The target is the HTH-type transcriptional regulator PuuR.

Target sequence: MTIAERIIYLRREKGYSTNKLAQLAEIGQATLREIEIGKKSPNITTLEKICKALEISLADFFTLESDTITINHNNDEMDDLPEHIKQEIDLIKEFVLFKHGIKKPGIDK

Starting nanobody (VHH), numbered sequentially along the chain: QLQLVESGGGLVQAGGSMRLSCAASRNIADDIMGWHRQAPGKQRELVAKIYDGATLYADSVKGRFTISRDNTKNTVYLQMNSLKVEDTAVYYCAAYDIGRSEEYWGQGTQVTVSS

A model of the two together, with the target as the first chain:
């Protein structure tokens, strides 16, 4: 399950439309739609706003993964991580840095 | 438990147009729908996806291809314009059921673009 797919899953569990979640998270509707289709990757600050609107912690967002783990179907190369896993690792790195020594949003890379 | 049937493929001249259809066996309004393609000797690649009105296209087809959906007919379309020989591939319809975390694929339809 990609970051985008996880956001859609959690939003639908709350019964929110995309527009409603964007309103609650104080982000643009177009921005959230681009995130949900995978056109744009959220930075940690944007993800924090989304999680706050969904009433979950960033920690829970990254650890609520049972269905996400079962969706990892890109398994041909043991040394070659799928792109969506690399993206999630980068976002988790940003989260850890954010928790311990807040860096400027969107510049982690 | 979701069946996807592609249609509309065939032979077309370069510069021509073609429309693919994907009929689903149930309502797909809440699914992420997409088209993928696989050329001979190449990996399957994403062509386009659609979810709740948002769309995403591969760079190689931007401006030439359009994905659309008619939820009343449980059908997804791929309009392909300005076709090139490199668009020759088997085209697959795909659905991702977010609630079940399940992915479904059609059998594919051949598109052949002749010079």

All structures and effects on binding described here are computed rather than measured, and they may be mistaken.

## Y51F and A54M

The first mutant combines Y51F and A54M in the nanobody's CDR2 loop, and the modelled interaction gets weaker. One mutation removes a hydroxyl group and the other lengthens a small side chain. Neither the starting design nor the mutant can be placed reliably on PuuR, so contacts cannot explain the difference. The starting sequence remains the working design.

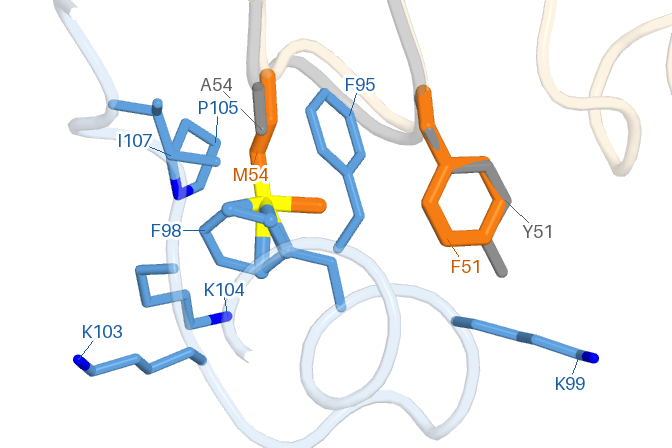
Y51F and A54M near target F95, F98, K99 and K103, with the old binder laid onto the new pose (old side chains gray, new ones orange, target residues blue). Each close-up shows one of several predicted models, with close polar atoms joined by dashes; a bond that most other predictions lack is treated as absent in the text.

## D30E and E102Q

Together, D30E in CDR1 and E102Q in CDR3 are predicted to improve binding. The nanobody now adopts a defined pose, in which E30 forms a salt bridge and a backbone hydrogen bond with target R12. Q102 has no consistent partner. Glutamate's extra methylene may help the carboxylate reach the arginine, although the two mutations' effects cannot be separated. Both enter the working design.

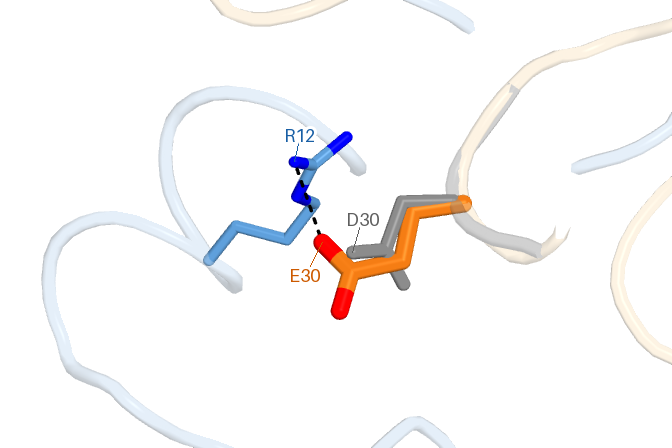
D30E shown with target R12.

## S101Y

S101Y, in CDR3, is predicted to destabilize the complex. The serine only grazes target M1, and with tyrosine the nanobody's placement becomes uncertain. A rigid aromatic ring may be hard to accommodate here, and the working design keeps serine.

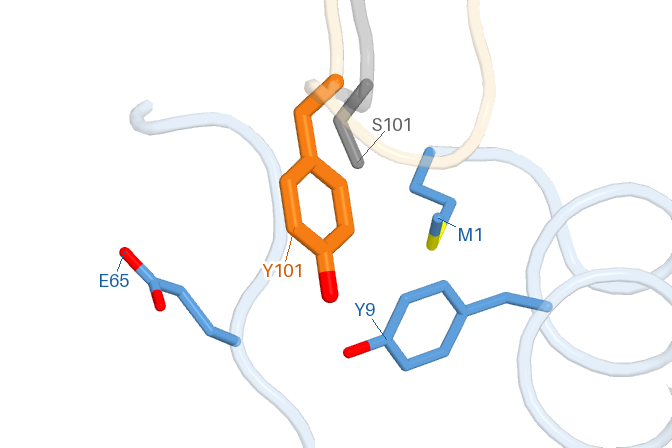
S101Y with target M1, Y9 and E65.

## E30N and I32L

With E30N and I32L in CDR1, the modelled interaction gets much weaker. In the working design, E30 pairs with target R12, while I32 lightly brushes target E5 and I8. The mutant has no dependable pose. Neutral asparagine cannot form the salt bridge, which is a plausible cause, but the leucine may share the responsibility. Neither mutation is kept.

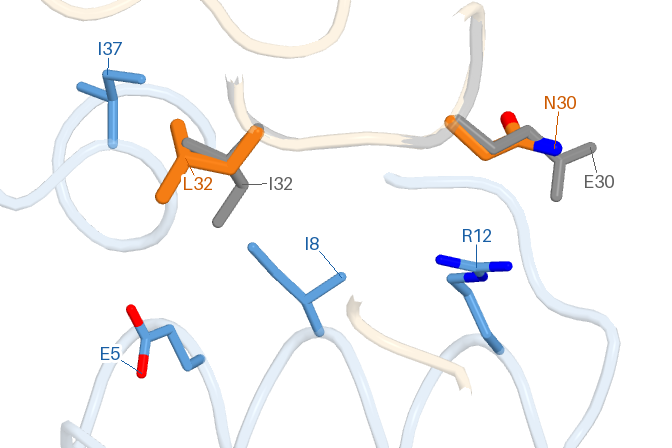
E30N and I32L laid onto the earlier design's pose, with target E5, I8, R12 and I37.

## Y96R and S101M

The CDR3 mutations Y96R and S101M are predicted to stabilize the complex. Y96 rests against E5 on a target helix, and arginine preserves that packing while adding a salt bridge. M101 packs against target M1, which serine scarcely reaches.

Contacts also appear elsewhere: nanobody D52 hydrogen-bonds to target T18, A54 settles against target R33, and I98 meets target E5. Charge pairing and a flexible nonpolar side chain may together seat the nanobody better, but neither can take the credit alone. Both mutations are carried forward.

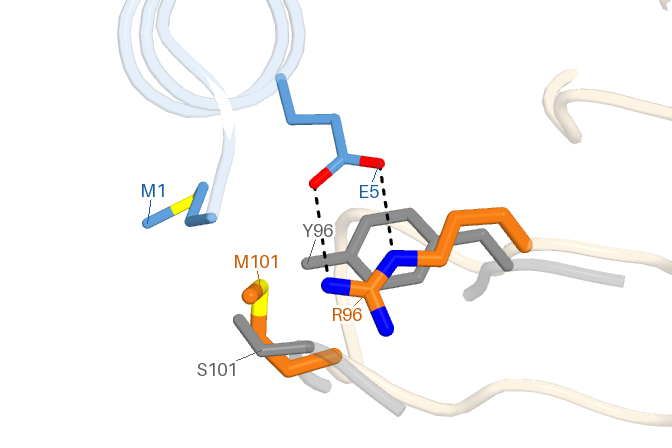
Y96R and S101M with target M1 and E5.

## R96H and I98N

Combining R96H with I98N in CDR3 is predicted to impair binding severely. R96 supplies the salt bridge to target E5, and I98 lies against target E5, I8 and Y9. Histidine is shorter than arginine and mostly uncharged, while asparagine puts a polar amide in place of a hydrocarbon. Either change could account for the loss of a defined pose, and both are discarded.

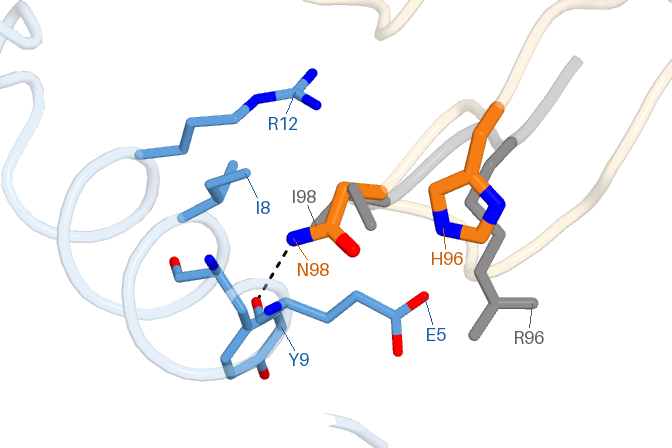
R96H and I98N with target E5, I8, Y9 and R12.

## I32L

On its own, I32L makes the modelled interaction weaker. Isoleucine has glancing contacts with target E5, I8 and I37, whereas leucine maintains none. The two side chains are isomers, so the position of the branch probably matters more here than size or hydrophobicity. I32 stays in the working design.

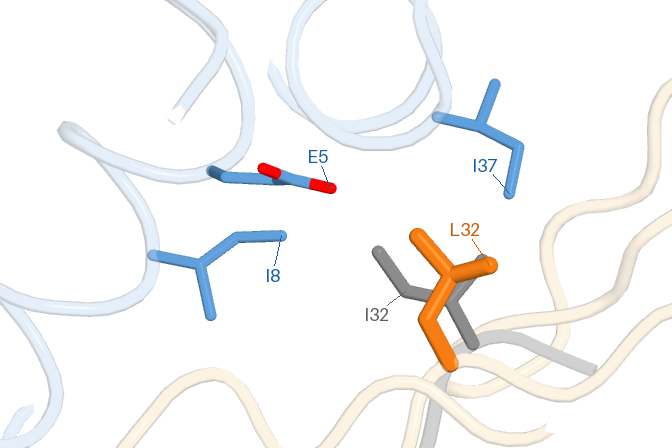
I32L with target E5, I8 and I37.

## T55K

The CDR2 mutation T55K probably weakens the modelled interaction, though the result is uncertain. Threonine and lysine both skim target I37 and K39, so the contacts offer no clear explanation. A new positive charge near target K39 could be unfavorable. The mutation is not adopted.

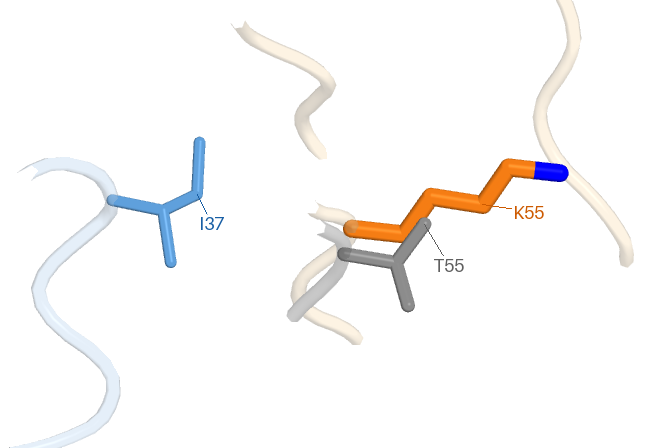
T55K beside target I37.

## K49Q

K49Q, also in CDR2, is predicted to destabilize the complex greatly. K49 lies against target I37 and donates a hydrogen bond to its backbone, while the glutamine mutant has no reliable placement. Glutamine can donate hydrogen bonds too, which suggests that lysine's longer reach or positive charge is what suits this site at the end of a target helix. K49 is retained.

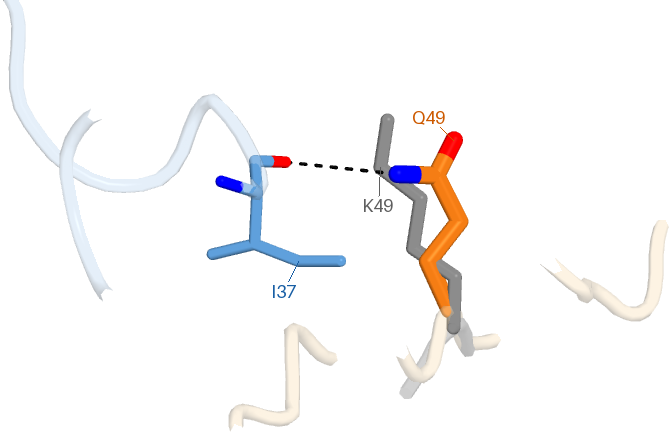
K49Q beside target I37.

## D52R

The modelled interaction gets much weaker with D52R in CDR2. The aspartate hydrogen-bonds to target T18 and forms a salt bridge with target R33, although it also sits near the like charge of target E36. Arginine might in principle pair with that glutamate, but no convincing pose emerges. A bulky cation beside target R33 probably costs more than it gains, and D52 stays.

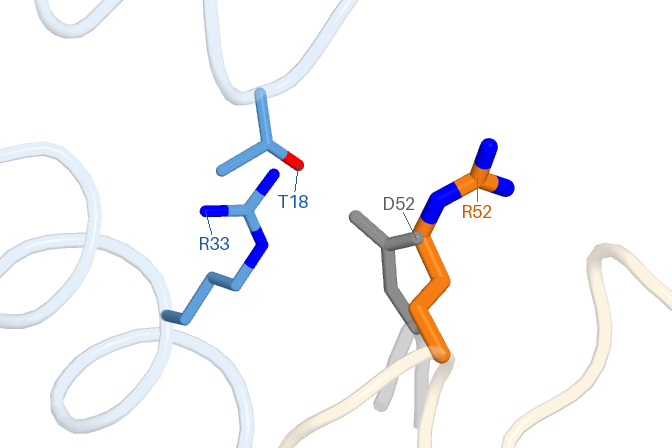
D52R laid onto the earlier design's pose, with target T18 and R33.

## E30S

E30S in CDR1 is predicted to impair binding sharply. In the current working design, E30 holds target R12 only through a backbone hydrogen bond, which serine could also make, so that contact does not explain why the mutant loses its defined pose. The salt bridge seen earlier suggests that a long acidic side chain still matters near this arginine. Glutamate is kept.

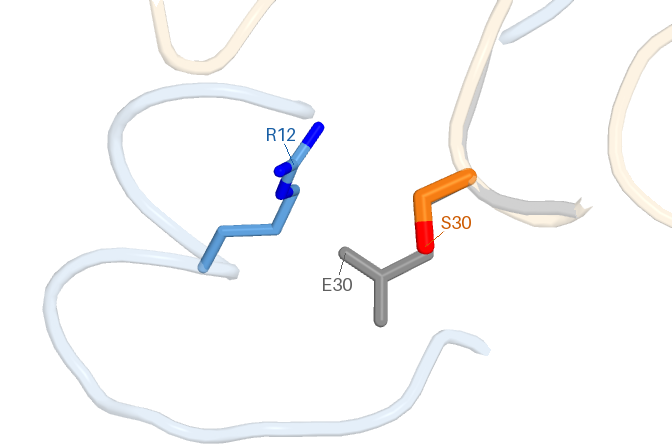
E30S laid onto the earlier design's pose, with target R12.

## D52H

A large destabilization of the complex is predicted for D52H. Aspartate links CDR2 to target T18 and R33, whereas histidine leaves the nanobody without a settled position. Because histidine is mostly neutral, charge reversal does not seem necessary to disrupt this site: trading the small carboxylate for a ring may be enough. The working design is unchanged.

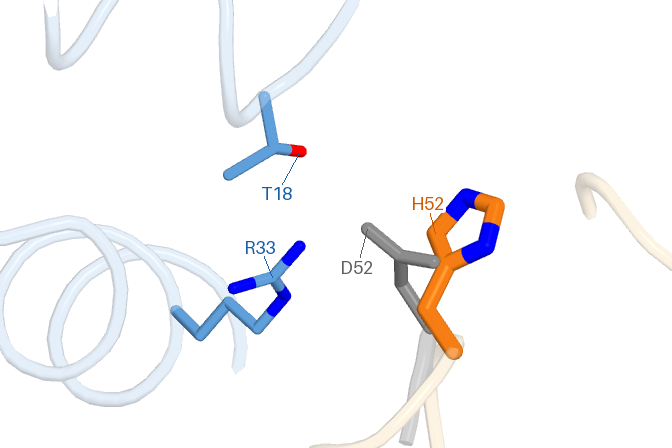
D52H superposed on the earlier design's pose, beside target T18 and R33.

## D52E and R96Q

When D52E is paired with R96Q, the modelled interaction gets far weaker. The mutant cannot be positioned with confidence. Glutamine gives up the charge that pairs R96 with target E5. Glutamate preserves the charge of D52, but its added length may misalign it with target T18 and R33. This mutant does not show whether D52E alone would be tolerated, and both mutations are dropped.

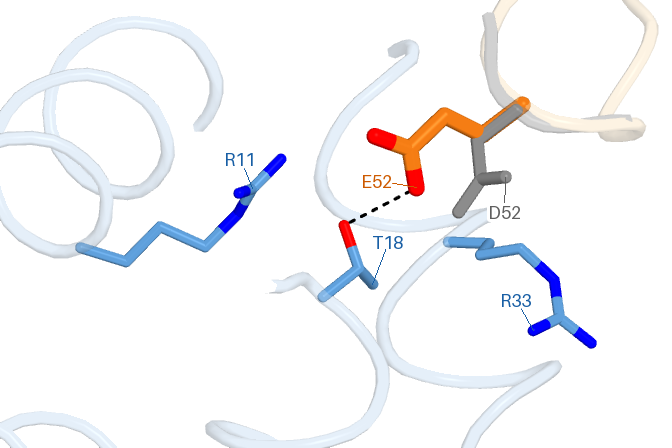
D52E with target R11, T18 and R33.

## A29I

A29I, in CDR1, is predicted to improve binding. Neither alanine nor isoleucine makes a lasting contact with PuuR, so the gain has no direct explanation at the interface. The branched side chain might influence the shape of the loop that carries the neighboring E30. The mutation joins the working design.

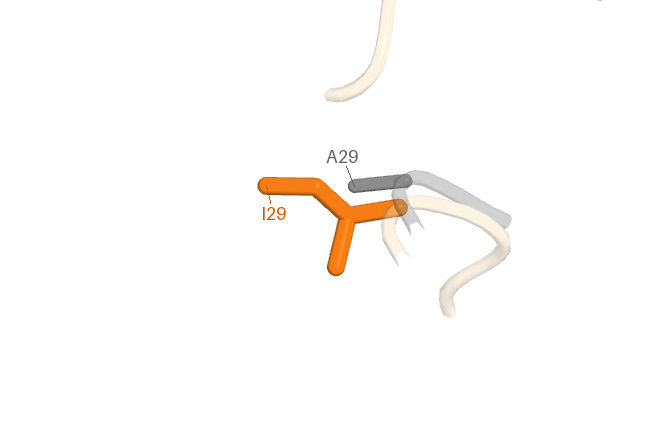
A29I, with no target residue close enough to be drawn.

## G99M

With G99M in CDR3, the modelled interaction gets stronger. Glycine makes only marginal contact with target R12, whereas methionine packs against both Y9 and R12 on the target helix. Nanobody E30 also gains packing against that arginine. A flexible nonpolar chain seems well suited to covering the tyrosine ring and the aliphatic part of the arginine. G99M is carried forward.

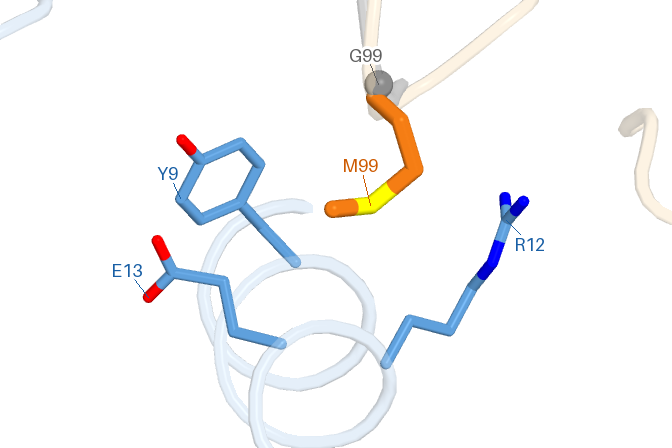
G99M with target Y9, R12 and E13.

## Q102A

The CDR3 mutation Q102A is predicted to stabilize the complex. Position 102 has no persistent target contact before or after the change, so contacts do not account for the result. An indirect effect on the loop's conformation is possible. Alanine becomes part of the working design.

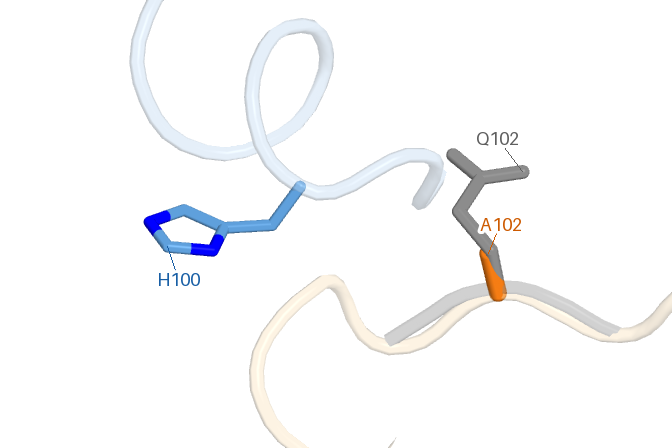
Q102A near target H100, with the old binder laid onto the new pose.

## M99F

M99F is predicted to impair binding greatly. In the working design, M99 now extends across target Y9, R12 and E13, but phenylalanine retains only the contact with R12. Both side chains are hydrophobic, so the likely difference is shape: a rigid ring may be unable to follow the helix surface as methionine does. M99 is kept.

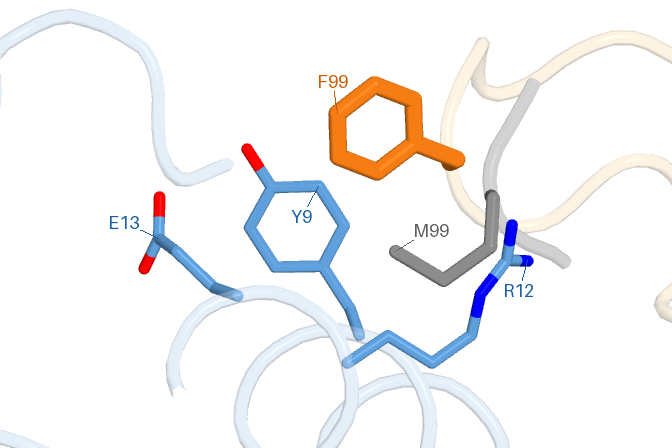
M99F with target Y9, R12 and E13.

## The resulting design

The best design overall is the one reached with Q102A. Relative to the start, it carries A29I, D30E, Y96R, G99M, S101M and E102A, the last by way of glutamine. Its modelled interaction is far stronger than that of the starting nanobody, and its interface is predicted with confidence.

Final sequence: QLQLVESGGGLVQAGGSMRLSCAASRNIIEDIMGWHRQAPGKQRELVAKIYDGATLYADSVKGRFTISRDNTKNTVYLQMNSLKVEDTAVYYCAARDIMRMAEYWGQGTQVTVSS

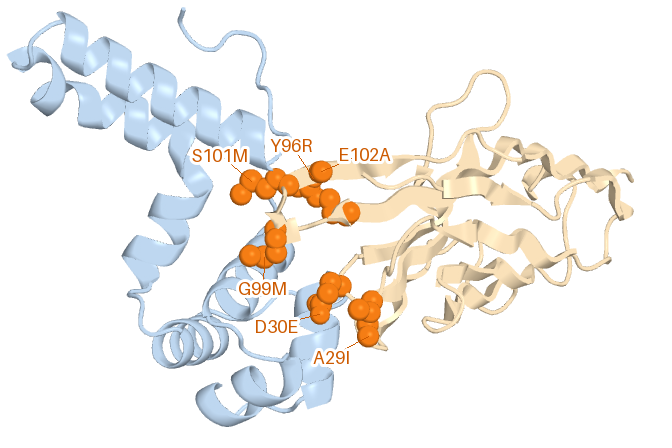
The whole final complex, with the target pale blue, the nanobody pale orange and the side chains that differ from the start as orange spheres.

## What PuuR asks of a binder

The predictions favor complementary charges at three places on this largely helical surface: glutamate at nanobody position 30 for target R12, aspartate at 52 for target R33 and the nearby T18, and arginine at 96 for target E5. They also favor lysine at 49, which reaches the backbone of target I37.

Packing surrounds these polar anchors. In CDR3, the favored design lays I98 against target E5, I8 and Y9, a flexible M99 across target Y9, R12 and E13, and M101 against target M1. In CDR2, Y51 hydrogen-bonds to target R11 and rests on target I8 and E36, A54 fits against target R33 and I37, and L56 meets target K39. The individual contributions of several of these residues are untested. Isoleucine at nanobody positions 29 and 32 and alanine at 102 are preferred despite little or no direct contact.

The predictions disfavor removing or reversing the anchoring charges, placing phenylalanine at 99 or tyrosine at 101, and probably adding lysine at 55. Even the exchange of isoleucine for leucine at 32 weakens the modelled interaction, so side chains are best matched to this surface by length and shape as well as by charge and polarity.